# Nanobody substitutions against a DUF2288 domain-containing protein

The starting design is a 118-residue nanobody (VHH) modelled against a DUF2288 domain-containing protein from Gammaproteobacteria. Residues are numbered sequentially along each chain, not by an antibody scheme.

Target sequence: MSQQAPDPKDPQLLRQKLALETARIGWRELEAHHARGVVVQVADQLDLVEVAMQLISDNKPQFEAWLASGEIGPVADADAHTWHHESAAVWALVVAPWVLVQQRGENEAAGKPASARLQ

Starting nanobody: QVQLQESGGGLVQAGGSLRLSCAGSGRVLGSDQIAWFRQAPGKEREFVSSIIWSMNKTVYRDSVKGRFTIARDNAANAVYLQMNSLKPEDTAVYYCAARGSGLRYNYWGQGTQVTVSS

Predicted complex (target, then binder):
């Protein structure tokens, strides 16, 4: 699902919308997106919705800083292989053309993205 | 057995150039994300540059943008870091690294010393 251009005057409404759009998805449903290079993994200590907000705002310096620090990046092929065989699920949020994913297990209270709590 | 090995370091005058090379096994060097880090004495290891094949993207630390270039040398099956307009503050041990799993770099070389004199 494509995201509308951001409304910089109302970041709270955009955050709320993104929280509602975040879903738990089986990795196997995302494998075609992974093959096309559009899946971006987000480290568990980051807020998935905040990353989406910065991406919608076209904050290229922040996106590159996260790539540089390793806080975001493509899913490693070894992890994709493991997740396939384990039938793993991930938290997913689409910010076209990207699909943001975050692994976080069932115990997500600490550091949990706000989106997971609104479902 | 060495999975990644850097070469090409040395002593160079400020303003000069060096080309570092990262060689390794095909599996490790074929990782989607290869990076260069550096560490000066008494400082934390810091990111320099990375190349991410699946995203067709190169990333650079701000202080090296325009001076350093990361690329693959297909003929040599290696990743290199071309370092131009070197400054004394670029003096460090340079490491190449590759991701195996997770968002962390799991494979590291032994490092190559780069010393830039004024």
């Amino acid at each position: 699902m494509s995201q509308q251009a951001p409304d910089p005057k109302d970041p709270q409404l955009l955050r709320q919308k993104l929280a509602l759009e975040t879903a738990r998805i089986g990795w196997r449903e995302l494998e075609a997106h992974h093959a096309r290079g559009v899946v971006v993994q987000v480290a568990d200590q980051l807020d998935l919705v905040e990353v989406a907000m910065q991406l919608i705002s076209d904050n290229k310096p922040q996106f590159e800083a996260w790539l540089a620090s390793g806080e975001i990046g493509p899913v490693a092929d070894a992890d994709a292989h493991t997740w396939h065989h384990e039938s793993a699920a991930v938290w997913a949020l689409v910010v076209a053309p990207w699909v943001l994913v975050q692994q976080r297990g069932e115990n997500e209270a600490a550091g949990k993205p706000a989106s997971a709590r609104l479902q | 057995q060495v999975q990644l090995q850097e070469s090409g370091g040395g002593l160079v005058q400020a303003g000069g150039s060096l080309r570092l090379s990262c060689a390794g096994s095909g599996r490790v060097l074929g990782s989607d994300q290869i990076a260069w880090f550096r560490q000066a004495p008494g400082k934390e290891r810091e990111f320099v540059s990375s190349i991410i094949w699946s995203m067709n993207k190169t990333v650079y630390r701000d202080s090296v943008k325009g001076r350093f270039t990361i690329a693959r040398d297909n003929a040599a099956n290696a990743v290199y870091l071309q370092m131009n307009s070197l400054k004394p503050e670029d003096t460090a041990v340079y490491y190449c690294a590759a991701r195996g799993s997770g968002l962390r770099y799991n494979y590291w070389g032994q490092g190559t010393q780069v010393t830039v004199s004024s």

The nanobody's CDR2 lies across a hydrophobic patch on the target: I52, M55, K57 and V59 all meet the target's helical L67, with nearby F63, A68, P74 and W98 completing the surface. From the framework, F47 rests on target A68 and K65 forms a salt bridge with target E64. In CDR3, L103 sits against target Q41, V42, A43, I72 and G73, while the backbone of G102 hydrogen-bonds to target D79.

All structures and outcomes here come from computation, and no affinity has been measured. Each mutant is compared with the baseline, the best design up to that point. Substitutions are always in the nanobody.

## G100Y

G100 in CDR3 only grazes target A76 and A78. Replacing it with tyrosine is expected to leave affinity about the same, and the baseline stands. The ring makes the same marginal contacts, so there seems to be room here but little to grip.

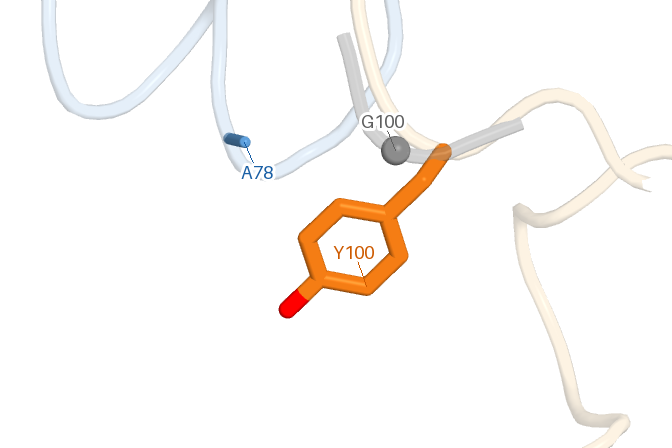
G100Y near target A78, with the old side chain in gray, the new one in orange and target residues in blue. Throughout, dashed lines are the polar contacts of just the one model drawn; the discussion ignores those that don't recur across predictions.

## K57M

K57 in CDR2 lies against target F63 and L67. Methionine here is expected to enhance affinity, and K57M joins the baseline. Its partners are unchanged. The likely advantage is that methionine offers a similarly long, flexible chain without holding a charge next to hydrophobic residues.

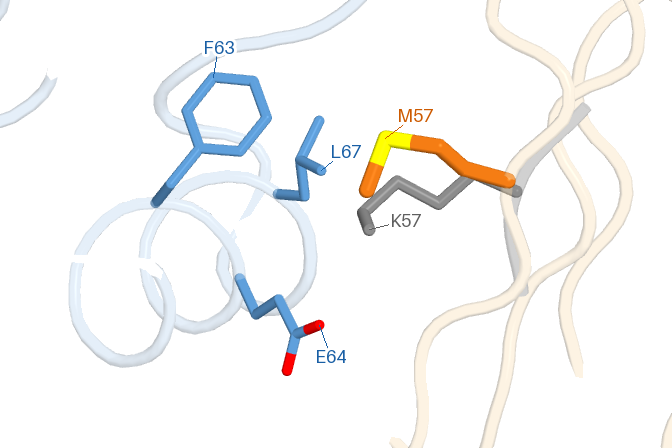
K57M with target F63, E64 and L67.

## S54A, R99D and S101A

All three original residues touch the target lightly: S54 in CDR2 at R36, G37 and P74, R99 in CDR3 at G73 and P74, and S101 in CDR3 at A76, A78 and D79. Together the substitutions are expected to reduce affinity, so they are dropped.

D99 has no stable contact, and both alanines keep only some of the faint ones. Nanobody M55 picks up target V40, but L103 loses target I72. Reversing the charge at 99 may be unfavorable near the target's acidic E71 and D79, though this mutant cannot separate the three effects.

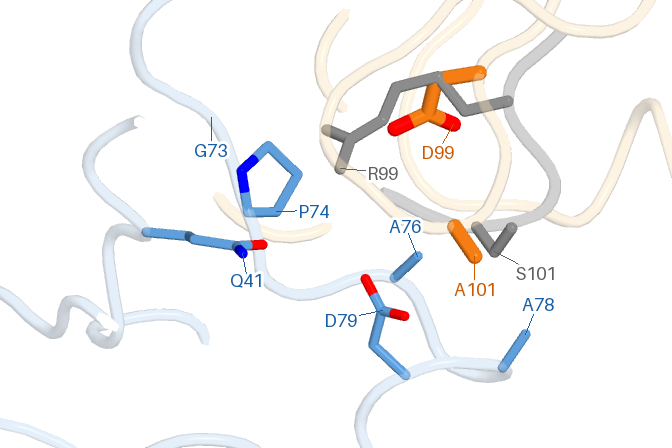
R99D and S101A with target Q41, G73, P74, A76, A78 and D79.

## G100D, S101N and L103R

In CDR3, G100 and S101 skim the target around A76 and A78, while L103 nestles against target Q41, A43, I72 and G73. The prediction for this mutant is reduced affinity, and the baseline is kept.

D100 and N101 remain peripheral. R103 trades the leucine's packing for a salt bridge to target D44 and a hydrogen bond to target Q103. Nanobody Q33 and R99 gain hydrogen bonds to the target backbone at L67 and G70, respectively. Meanwhile, M55 loses target F63 and L67, and V59 loses target A68. The nanobody appears to shift, gaining polar contacts that do not repay the lost hydrophobic ones.

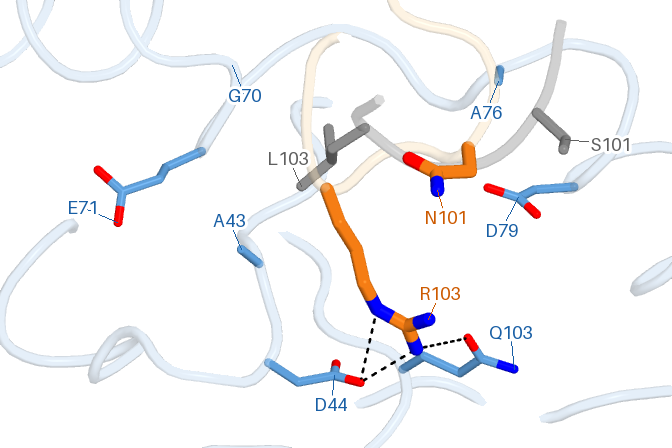
L103R and S101N with target residues including A43, D44, D79 and Q103.

## S101N

This mutant changes only S101, which brushes target A76, A78 and D79. No real change in affinity is expected, and it is not carried forward. Asparagine keeps the same light contacts, although nanobody V59 loses target A68. The previous mutant's decline therefore probably involves G100D or L103R.

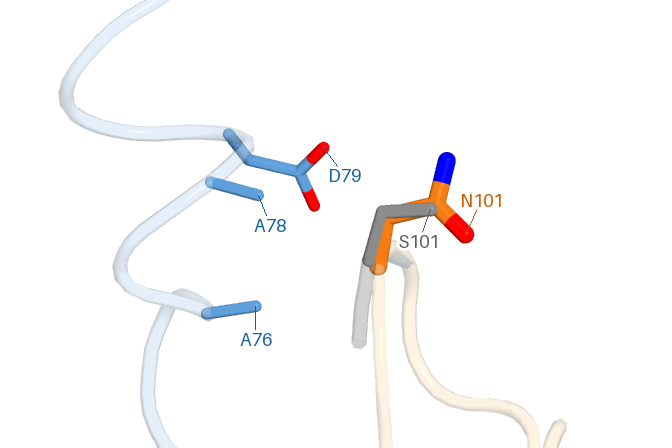
S101N with target A76, A78 and D79.

## V59Y, R99L and L103E

V59 in CDR2 sits on the target helix at E64, L67 and A68. R99 grazes target G73 and P74, and L103 lies against target Q41, A43, I72 and G73. The combination is expected to reduce affinity sharply and is discarded.

The mutant cannot be placed reliably on the target, so its contacts are unknown. Glutamate may be ill suited to the leucine's site, and tyrosine may crowd the helix, but no single substitution can be blamed.

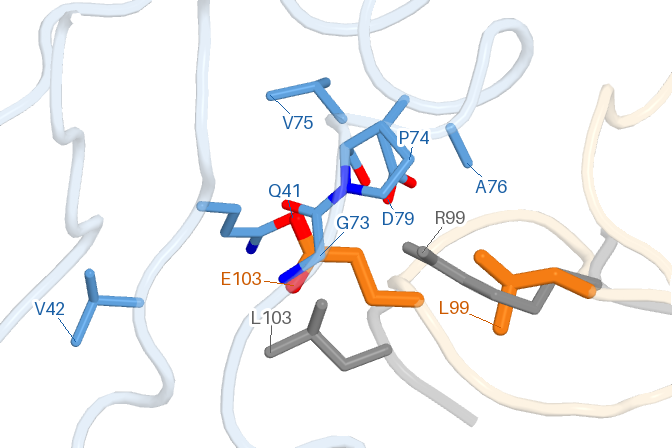
L103E and R99L overlaid on the baseline pose, with target residues including Q41, V42, G73, P74 and D79.

## I52Y

I52 in CDR2 contacts target L67 and P74. With tyrosine, affinity is expected to rise, and the baseline now carries I52Y and K57M.

Y52 retains both contacts and adds a hydrogen bond to the backbone of target L67. Nanobody M57 also reaches target W98, while V59 loses target A68. Tyrosine probably suits this spot because its ring covers the nonpolar side chains while its hydroxyl can reach the main chain.

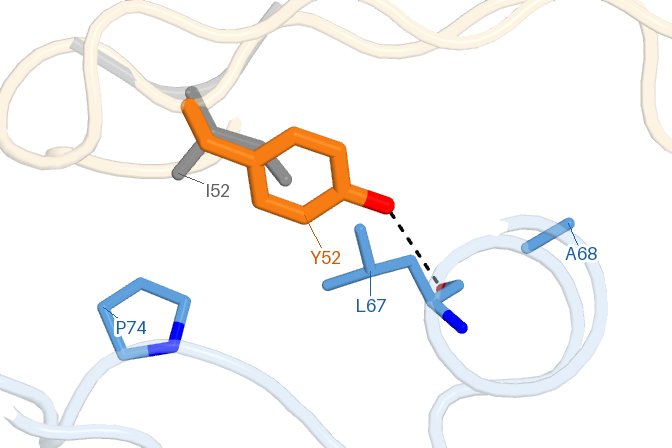
I52Y with target L67, A68 and P74.

## R99F

In this baseline, R99 hydrogen-bonds to the backbone of target P74 and leans on P74 and A76. Phenylalanine is expected to reduce affinity and is not kept.

F99 gives up those contacts and merely brushes target G70. Nanobody L103 loses target I72, while M55 gains target V40. The rigid ring may fit poorly along this loop and disturb neighboring CDR3 packing.

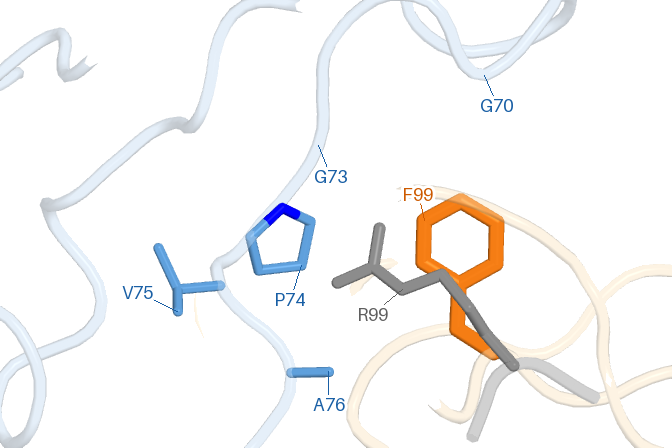
R99F with target G70, G73, P74, V75 and A76.

## W53K, M55F and N106D

M55 in CDR2 lies among target F63, L67, P74 and W98. Neither W53 in CDR2 nor N106 in CDR3 contacts the target consistently. This set is expected to enhance affinity, and all three substitutions enter the baseline.

F55 keeps target L67, P74 and W98, gives up F63, and extends to G73 and the strand residues V39 and V40. Nanobody M57 loses target W98, and K53 and D106 stay clear of the target. Fuller occupation of the hydrophobic patch by the ring is a plausible explanation, but M55F is not tested alone and the other two could act indirectly.

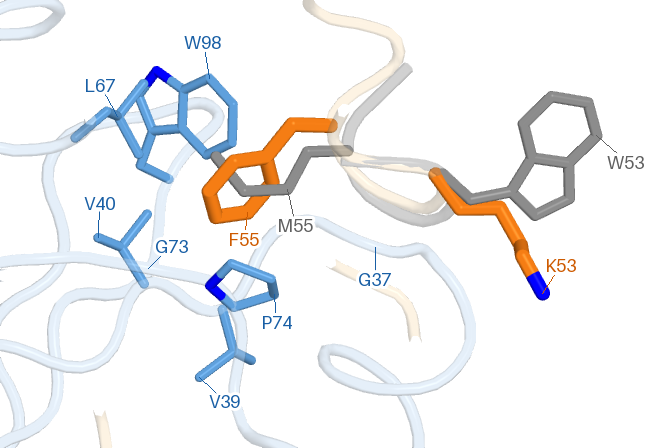
M55F and W53K with target residues including V39, V40, L67, P74 and W98.

## S101F

S101 still makes only glancing contact with target A76, A78 and D79. Phenylalanine leaves the expected affinity essentially unchanged, so serine stays. The ring does settle on target A78, but such a small surface at the edge of the interface probably offers little.

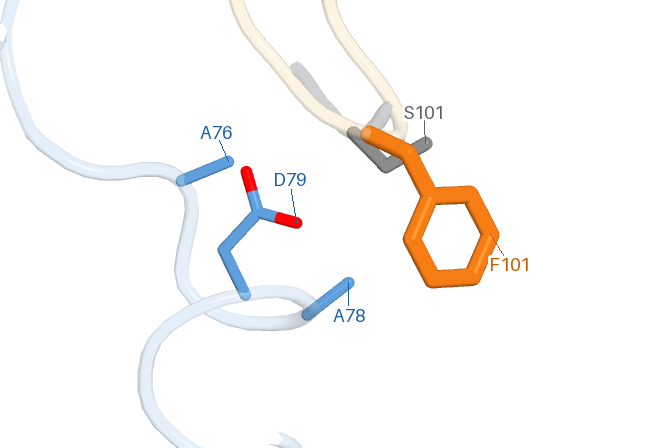
S101F with target A76, A78 and D79.

## S54Y, F55Y and L103I

S54 rests on target G37, F55 occupies the patch around target V39, V40, L67 and W98, and L103 holds its site by target Q41 and I72. A large drop in affinity is expected from these substitutions, and none is kept.

No dependable pose emerges. Although F55Y and L103I look conservative, one puts a hydroxyl into nonpolar surroundings and the other moves a branch point at a packed site. S54Y adds considerable bulk against the target. Any of these could be responsible.

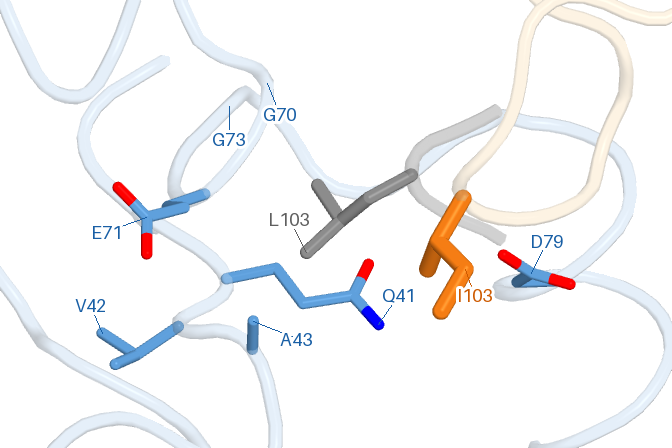
L103I overlaid on the baseline pose, with target residues including Q41, V42, A43 and G73.

## Y52K

Y52 lies against target L67 and P74 and hydrogen-bonds to the L67 backbone. Lysine is expected to reduce affinity greatly, so tyrosine remains.

The model finds no convincing placement for this mutant. Since isoleucine supports the pose without that hydrogen bond, the likelier problem is a charge replacing hydrophobic packing in the heart of the interface.

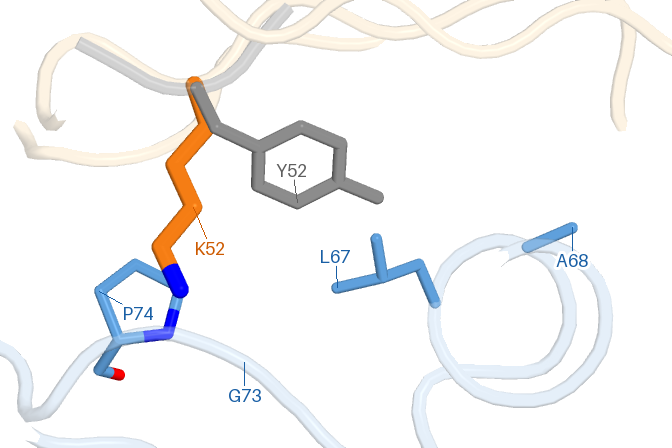
Y52K overlaid on the baseline pose, with target L67, A68, G73 and P74.

## F55W

F55 contacts target V39, V40, L67, G73, P74 and W98. Enlarging it to tryptophan is expected to lower affinity, and the baseline holds.

W55 hydrogen-bonds to the backbone of target G37 and reaches F63, but loses V39. Nanobody M57 also comes away from target F63 and L67. The larger ring seems to make its contacts at its neighbor's expense.

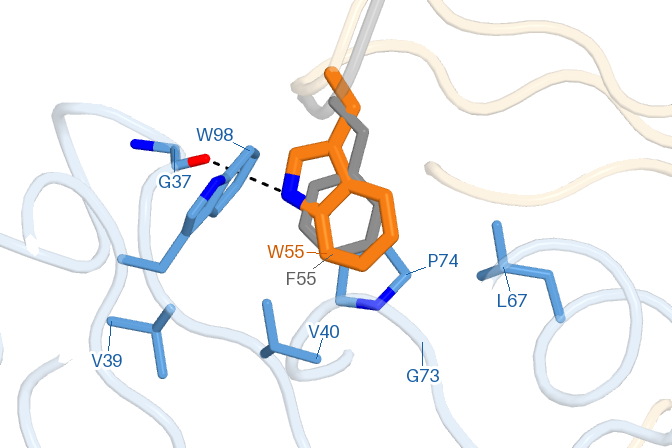
F55W with target residues including G37, V39, V40, L67, P74 and W98.

## I34V

I34 in CDR1 has no persistent contact with the target. Expected affinity is about the same with valine, which is not adopted. V34 is likewise out of contact, and although neighboring Q33 now meets target P74, that brings no evident benefit.

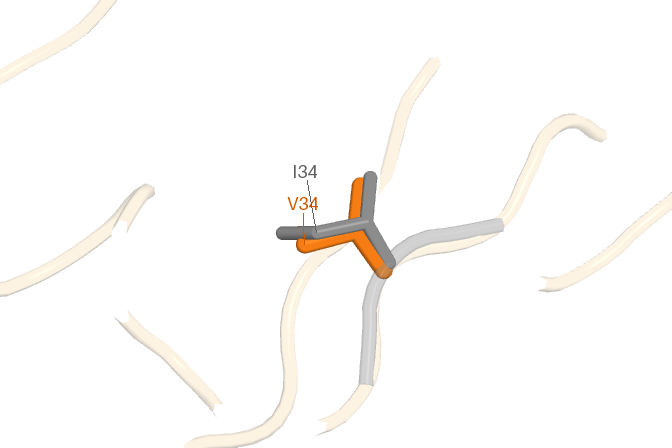
I34V, with no target residue close enough to be drawn.

## R99I

R99 hydrogen-bonds to the backbone of target P74. Isoleucine is expected to make little difference to affinity, and arginine is retained.

I99 only skims target A76, so the hydrogen bond appears dispensable. This suggests that the decline with R99F, on an earlier baseline, owes more to the ring than to the missing arginine.

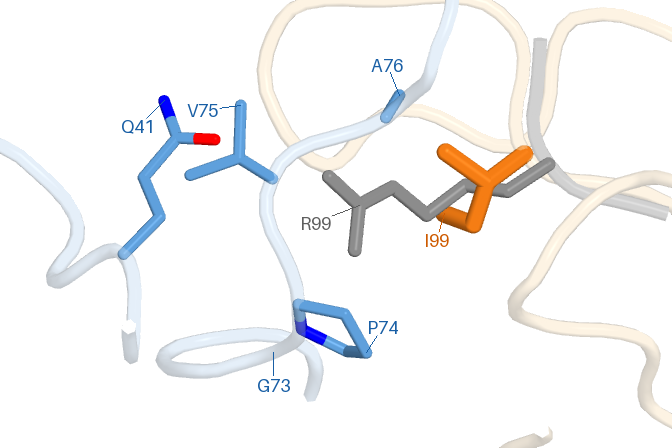
R99I with target Q41, G73, P74, V75 and A76.

## S101A

S101 lightly touches target A76, A78 and D79. With alanine, affinity is expected to hold steady, and the baseline is unchanged. The same faint contacts persist without the hydroxyl. This points toward S54A or R99D in the earlier mutant containing S101A, although the baseline differs.

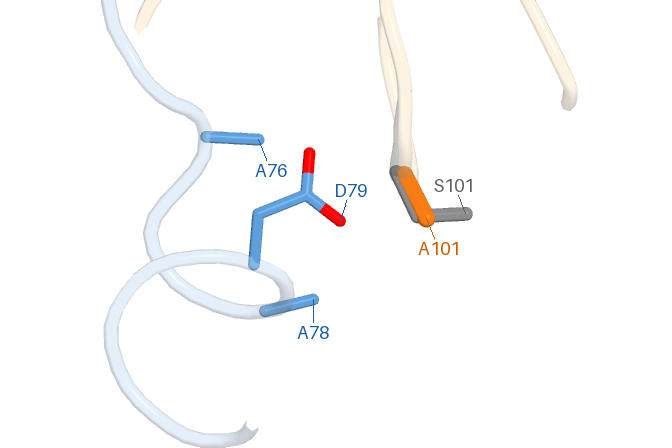
S101A with target A76, A78 and D79.

## The overall best design

Final nanobody: QVQLQESGGGLVQAGGSLRLSCAGSGRVLGSDQIAWFRQAPGKEREFVSSIYKSFNMTVYRDSVKGRFTIARDNAANAVYLQMNSLKPEDTAVYYCAARGSGLRYDYWGQGTQVTVSS

The best design carries I52Y, W53K, M55F, K57M and N106D. Its interface is predicted with confidence, and its expected affinity is far higher than that of the starting design.

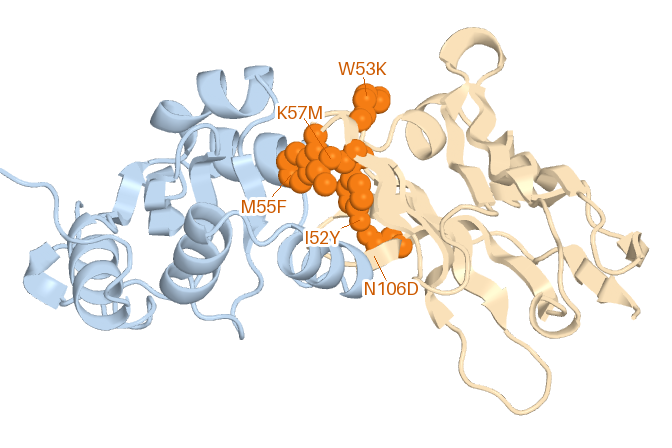
The final complex, with the target in pale blue, the nanobody in pale orange and the side chains that differ from the start as orange spheres.

## What this target wants from a binder

The predictions favor close, uncharged packing by CDR2 on the target patch formed by V39, V40, F63, L67, P74 and W98. Nanobody position 52 does best with tyrosine, which combines packing with a backbone hydrogen bond. Position 55 does better with phenylalanine than tryptophan, and position 57 with methionine than lysine. Nanobody F47 and V59 support this group along the target helix.

In CDR3, the favored design keeps L103 against target Q41, A43, I72 and G73, along with the backbone hydrogen bond from G102 to target D79. Every mutant that replaces L103 has lower predicted affinity, though each also carries other substitutions. Position 101 tolerates small, polar and aromatic side chains without gain, and position 100 accepts tyrosine.

The models argue against lysine at 52, phenylalanine at 99, and new hydrogen bonds or salt bridges that come at the cost of the central hydrophobic packing.